Minibinder variants against N-(5'-phosphoribosyl)anthranilate isomerase

Target sequence: MQLDIKICGLKTEDAIAAALDGGASHVGFIFFPKSPRNVDIETAARLRHLASGRAQAVAVTVDADDEMLDRIVEGMRPDVLQLHGHERPVRVEALKKRYHLPVMKAVSVREASDLEVLPAYRGVADRFLLDAKPPAGAELPGGNGIPFDWSLLASLDGKVDYMLSGGLSAVNIGEALSIARPRGIDISSGVERAPGEKDPDLIRAFFSAVRAARGKRE

Starting binder: MNLTDEEVEELVRDMRENNKPAFYAFYFSFTPIDASKADDAELAYYYKMFKAMVSGDEETYDEFSI

The site on the isomerase consists mostly of loops, with basic residues (K34, R37, R110, K133) and nonpolar patches (F32, L140, P195). The 66-residue binder meets it with helices 2 to 4 and nearby loops. All structures here are computed, and the binding outcomes are judged from those models, not measured. Each trial mutates the reference, the best design so far. Residues belong to the binder unless marked as the target's.

Trial 1. A38L is predicted to bind better than the start. The loop alanine has no steady partner, whereas leucine reaches target A194, probably adding useful nonpolar contact. A38L enters the reference.

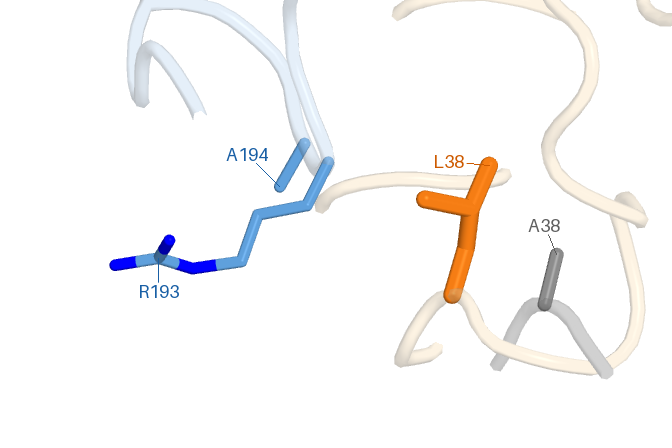
A38L beside target R193 and A194, with the old side chain gray, the new one orange and target residues blue. Throughout, dashed lines are the polar contacts of just the one model drawn; the text counts only contacts that most of the models share.

Trial 2. E42L, Y46V and S65Y are predicted to bind far worse and are dropped. In the reference, E42 lies against target A194 and P195, Y46 hydrogen-bonds to target R37 and E192, and S65 to target K133. The variant cannot be placed reliably, so its contacts are unknown.

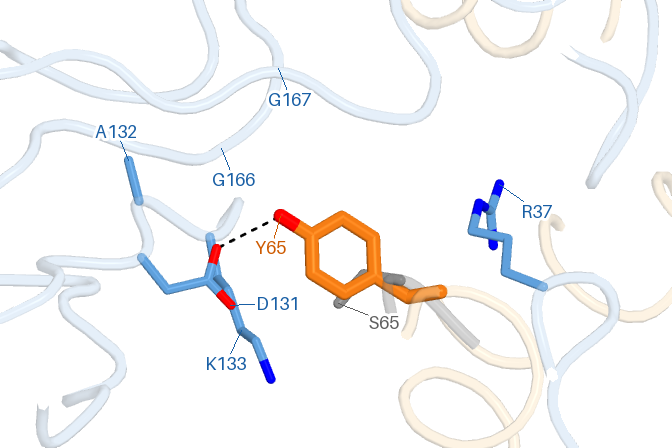
S65Y with target R37, D131 and K133.

Trial 3. With S29K, F30Q and V54F, predicted binding is worse. F54 gains packing against target P134, A138, L140 and P141, while K29 only grazes target V171. Position 30 trades packing on target G167 and S189 for a backbone hydrogen bond to target S169. The binder also shifts, obscuring each mutation's part. The reference stands.

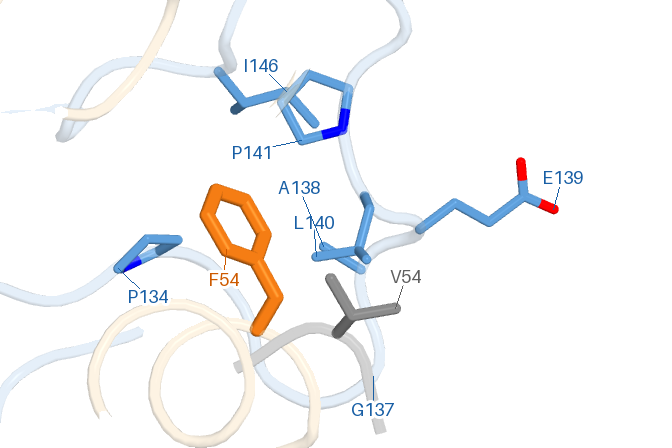
V54F among target P134, A138, L140 and P141.

Trial 4. S29Q, Y46V and Y61W are predicted to bind worse and are not kept. Q29 gains a hydrogen bond to the target G145 backbone, and W61 retains target K133 and P134. V46 still meets target P195 but loses tyrosine's hydrogen bonds. No single cause is isolated.

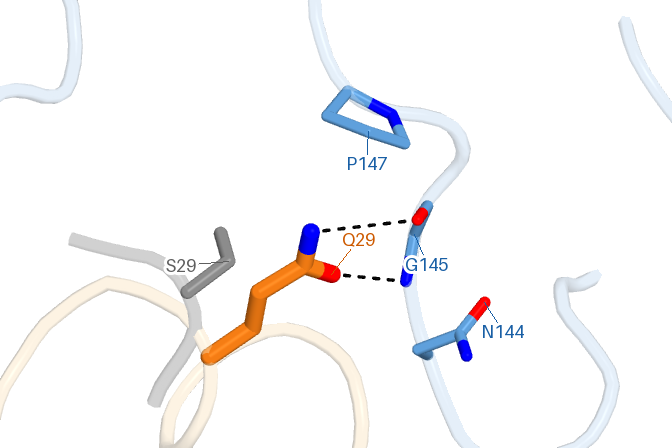
S29Q near target N144, G145 and P147.

Trial 5. E58Y worsens predicted binding. Tyrosine still rests against target R110 and A136, but glutamate's salt bridge to that arginine disappears, suggesting that charge matters at this helix 4 position. E58 stays.

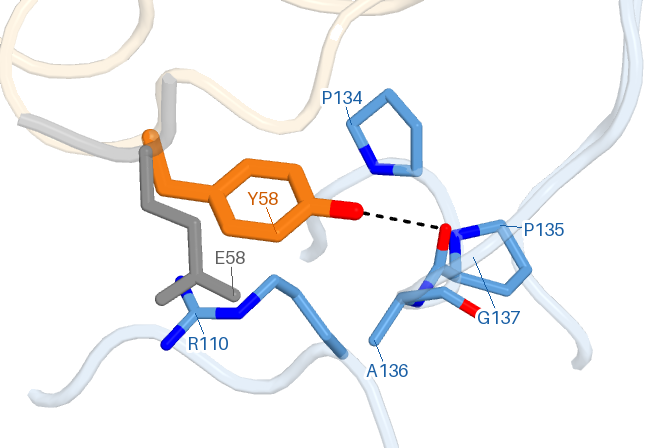
E58Y beside target R110 and A136.

Trial 6. Y27W with G56F is predicted to bind far worse and is discarded. Y27 in helix 2 only brushes target E192 and R193, as loop residue G56 does target A136 and G137. Larger rings may not fit, but there is no dependable model of the complex to confirm this.

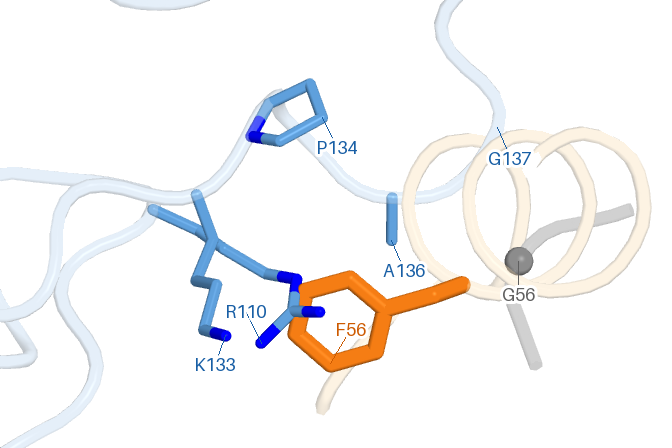
G56F laid onto the reference pose, near target A136 and G137.

Trial 7. For A22L with E59I, predicted binding is far worse, and the reference holds. A22 lightly touches target L140, and E59 target H86. These marginal contacts do not explain the result, and the variant's placement is uncertain.

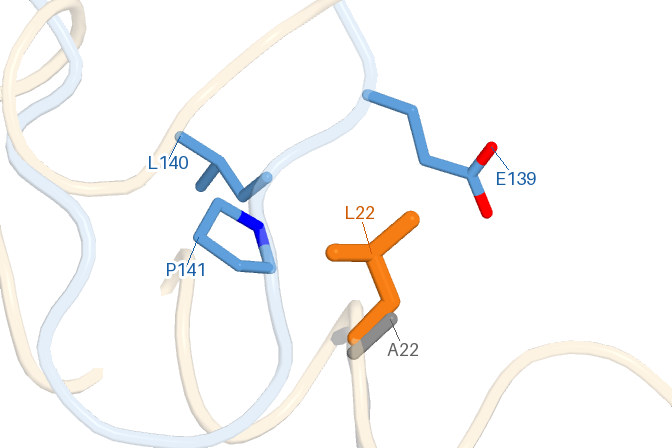
A22L laid onto the reference pose, near target E139, L140 and P141.

Trial 8. F30L with Y46M is predicted to bind far better. In helix 2, position 30 moves from target G167 and S189 to target I146. In helix 3, M46 keeps target P195 while giving up tyrosine's hydrogen bonds. T31 gains packing on target G190 and a hydrogen bond to the target E192 backbone, so the pair may help this region settle. Both mutations are carried forward.

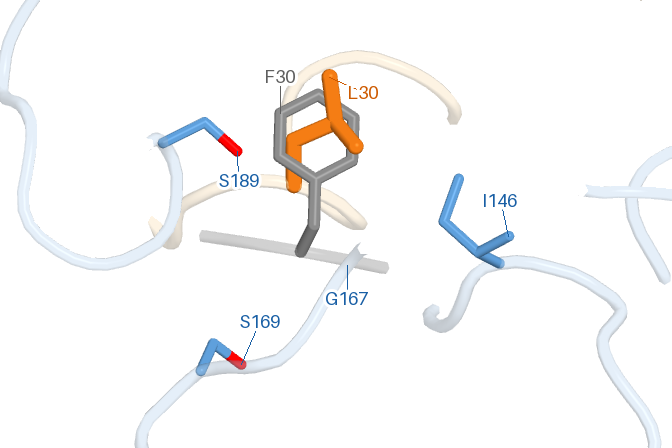
F30L among target I146, G167 and S189.

Trial 9. L30S, T31V and I66Y make predicted binding far worse and are dropped. Serine removes the nonpolar bulk that meets target I146, valine lacks the hydroxyl that may bond to target E192, and tyrosine may crowd I66's niche at target F32, V62 and H84. Without a reliable pose, these remain inferences.

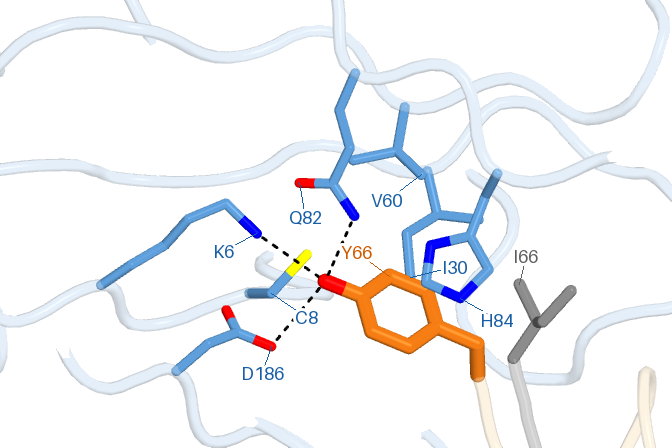
I66Y with target I30, V60, Q82 and H84.

Trial 10. T31V, E42D and E63D are predicted to bind far worse, leaving the reference unchanged. The original residues hydrogen-bond to target E192, contact target P195 and form a salt bridge with target K34, respectively. A lost hydroxyl or shorter acids could matter, but the new contacts cannot be established.

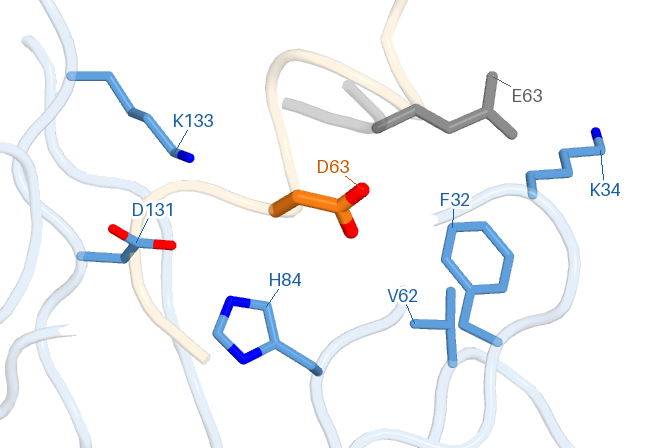
E63D laid onto the reference pose, near target F32 and K34.

Trial 11. Combining P32S, E42T and S65Y gives far worse predicted binding. S32 gains a hydrogen bond to target S169, Y65 gains one to target D131, and T42 keeps target P195. However, F26 and L30 both leave target I146, a loss that may outweigh the polar gains. None is kept.

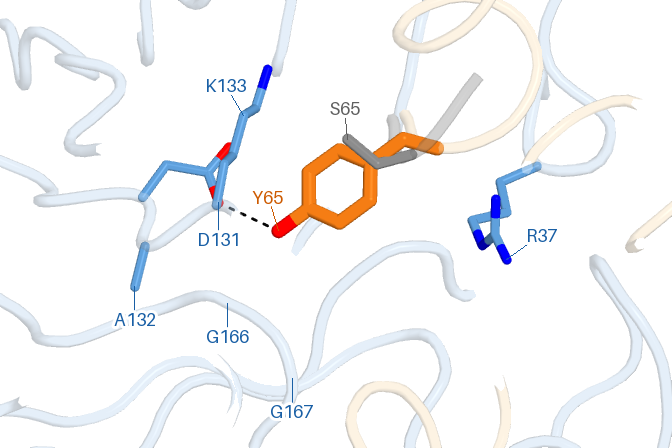
S65Y beside target R37, D131 and K133.

Trial 12. I33Q with M46Y is predicted to bind worse and is set aside. Q33 keeps target L202 but loses target R193. Y46 regains its hydrogen bond to target R37, while helix 2 loses packing on target G145 and I146.

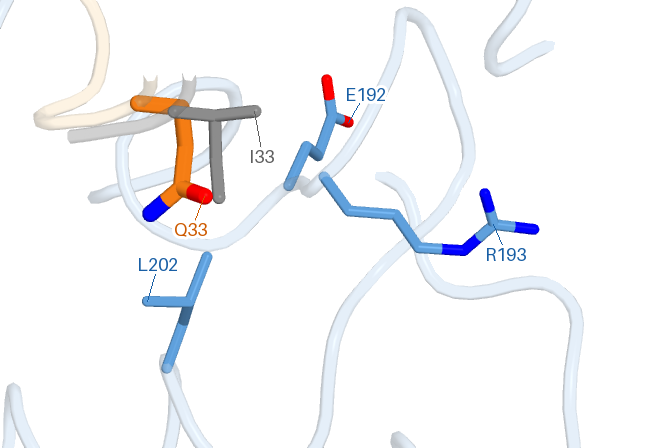
I33Q near target E192, R193 and L202.

Trial 13. P32G alone is predicted to bind far worse. The loop proline only skims target G190 and L202, and glycine has no steady contact. Neighboring T31 loses its hold on target G190 and E192, so proline may support the local backbone in this sequence context. The reference stands.

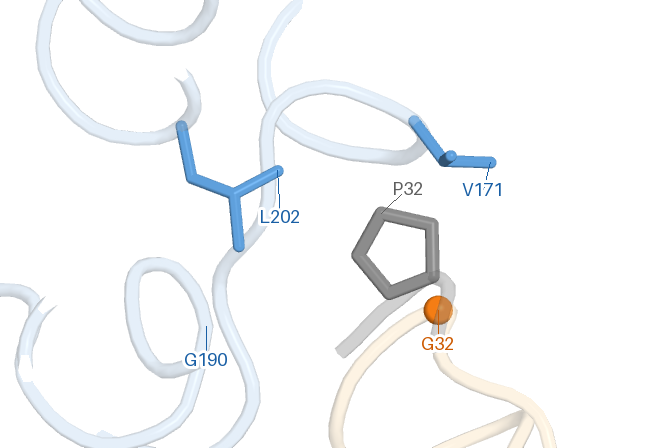
P32G with target V171, G190 and L202.

Trial 14. M46Y by itself worsens predicted binding. Both side chains meet target P195, and tyrosine adds a hydrogen bond to target R37, but F26 loses target I146 and I33 loses target R193. Flexible methionine may suit the surrounding packing better, and it stays.

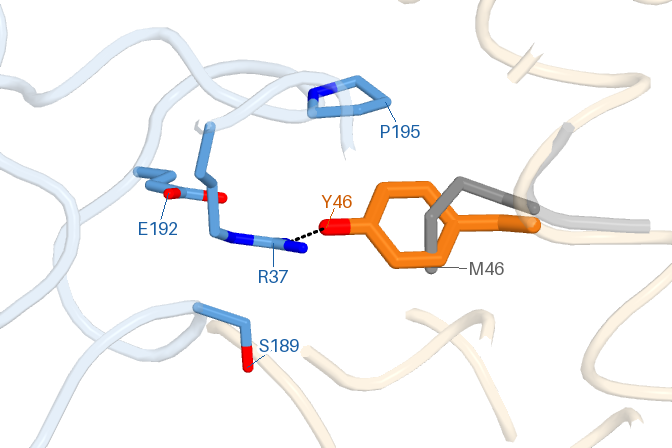
M46Y among target R37, E192 and P195.

Trial 15. P32G, I33Q and F64L together are predicted to bind better. G32 now brushes target S169 and V171, Q33 keeps target L202 without target R193, and L64, like phenylalanine, only grazes target R37. New packing by A22, F28 and T31, on target L140, V171 and S189 respectively, suggests that helix 2 resettles. Given trial 13, the effect of P32G appears to depend on its companions. All three join the reference.

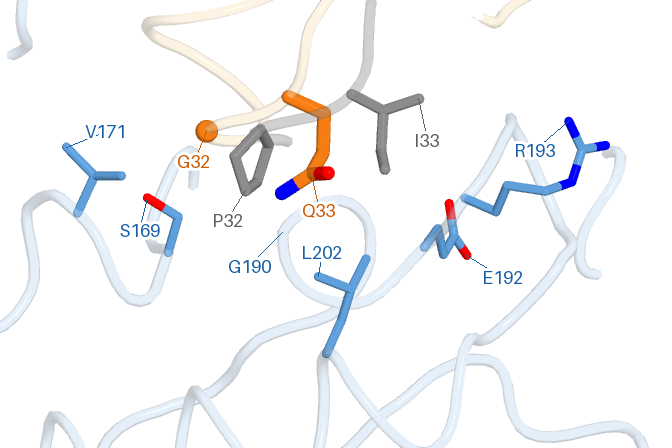
I33Q and P32G near target S169, V171, R193 and L202.

Trial 16. A22S, K37Y and E63P are predicted to bind far worse and are dropped. In the reference, A22 meets target L140, K37 skims target R193, and E63 pairs with target K34. Proline removes that charge and may distort helix 4, though no trustworthy pose is available to check.

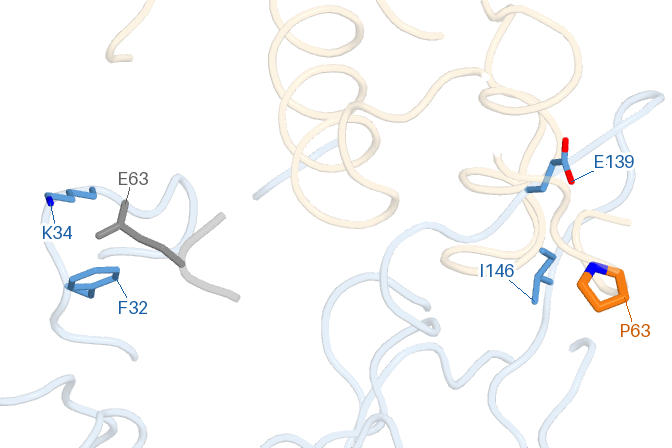
E63P laid onto the reference pose, near target F32 and K34.

Trial 17. A22S, E42G and E58D leave predicted binding about the same. S22 still meets target L140, and D58 preserves the salt bridge to target R110. G42 loses packing and a salt bridge to target R193, perhaps offset by relief of repulsion from target E197. The reference is retained.

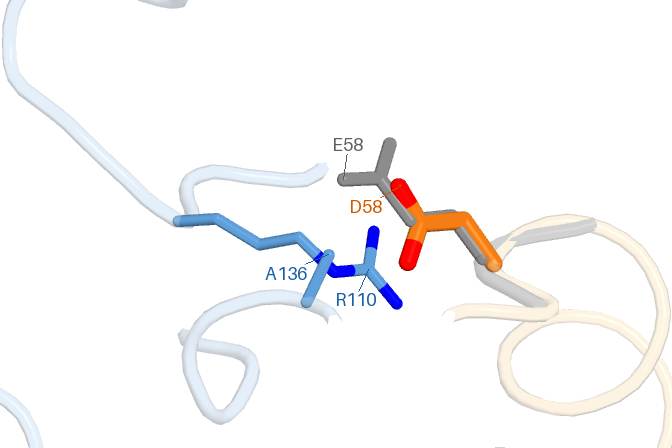
E58D beside target R110 and A136.

The best design overall comes from trial 15. It carries F30L, P32G, I33Q, A38L, Y46M and F64L, has a confidently modelled interface, and is predicted to bind far better than the start.

Final sequence: MNLTDEEVEELVRDMRENNKPAFYAFYFSLTGQDASKLDDAELAYMYKMFKAMVSGDEETYDELSI

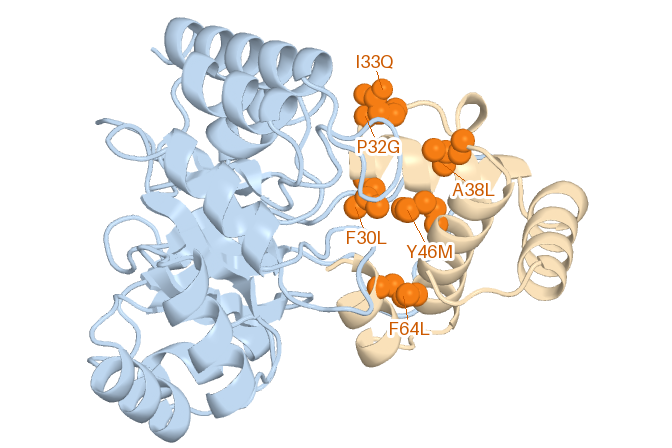
The final complex, with the target pale blue, the binder pale orange and side chains that differ from the start as orange spheres.

The predictions favor an acidic helix 4 facing the target's basic residues: E58 at target R110, D62 at target R110 and K133, and E63 at target K34. Aspartate appears tolerated at 58, whereas tyrosine is disfavored. Nonpolar contacts supply much of the rest, with leucine at 38 on target A194, methionine preferred over tyrosine at 46 on target P195, F50 on target L140, and I66 among target F32, V62 and H84.

The models also favor keeping L30 and T31, although these are tested only in combinations, and taking G32, Q33 and L64 as a set. They argue against P32G alone and against adding hydrogen bonds at the expense of helix 2 packing. Combinations placing large rings at 56, 65 or 66, or replacing E63, are all predicted to bind far worse, though the individual effects remain unresolved.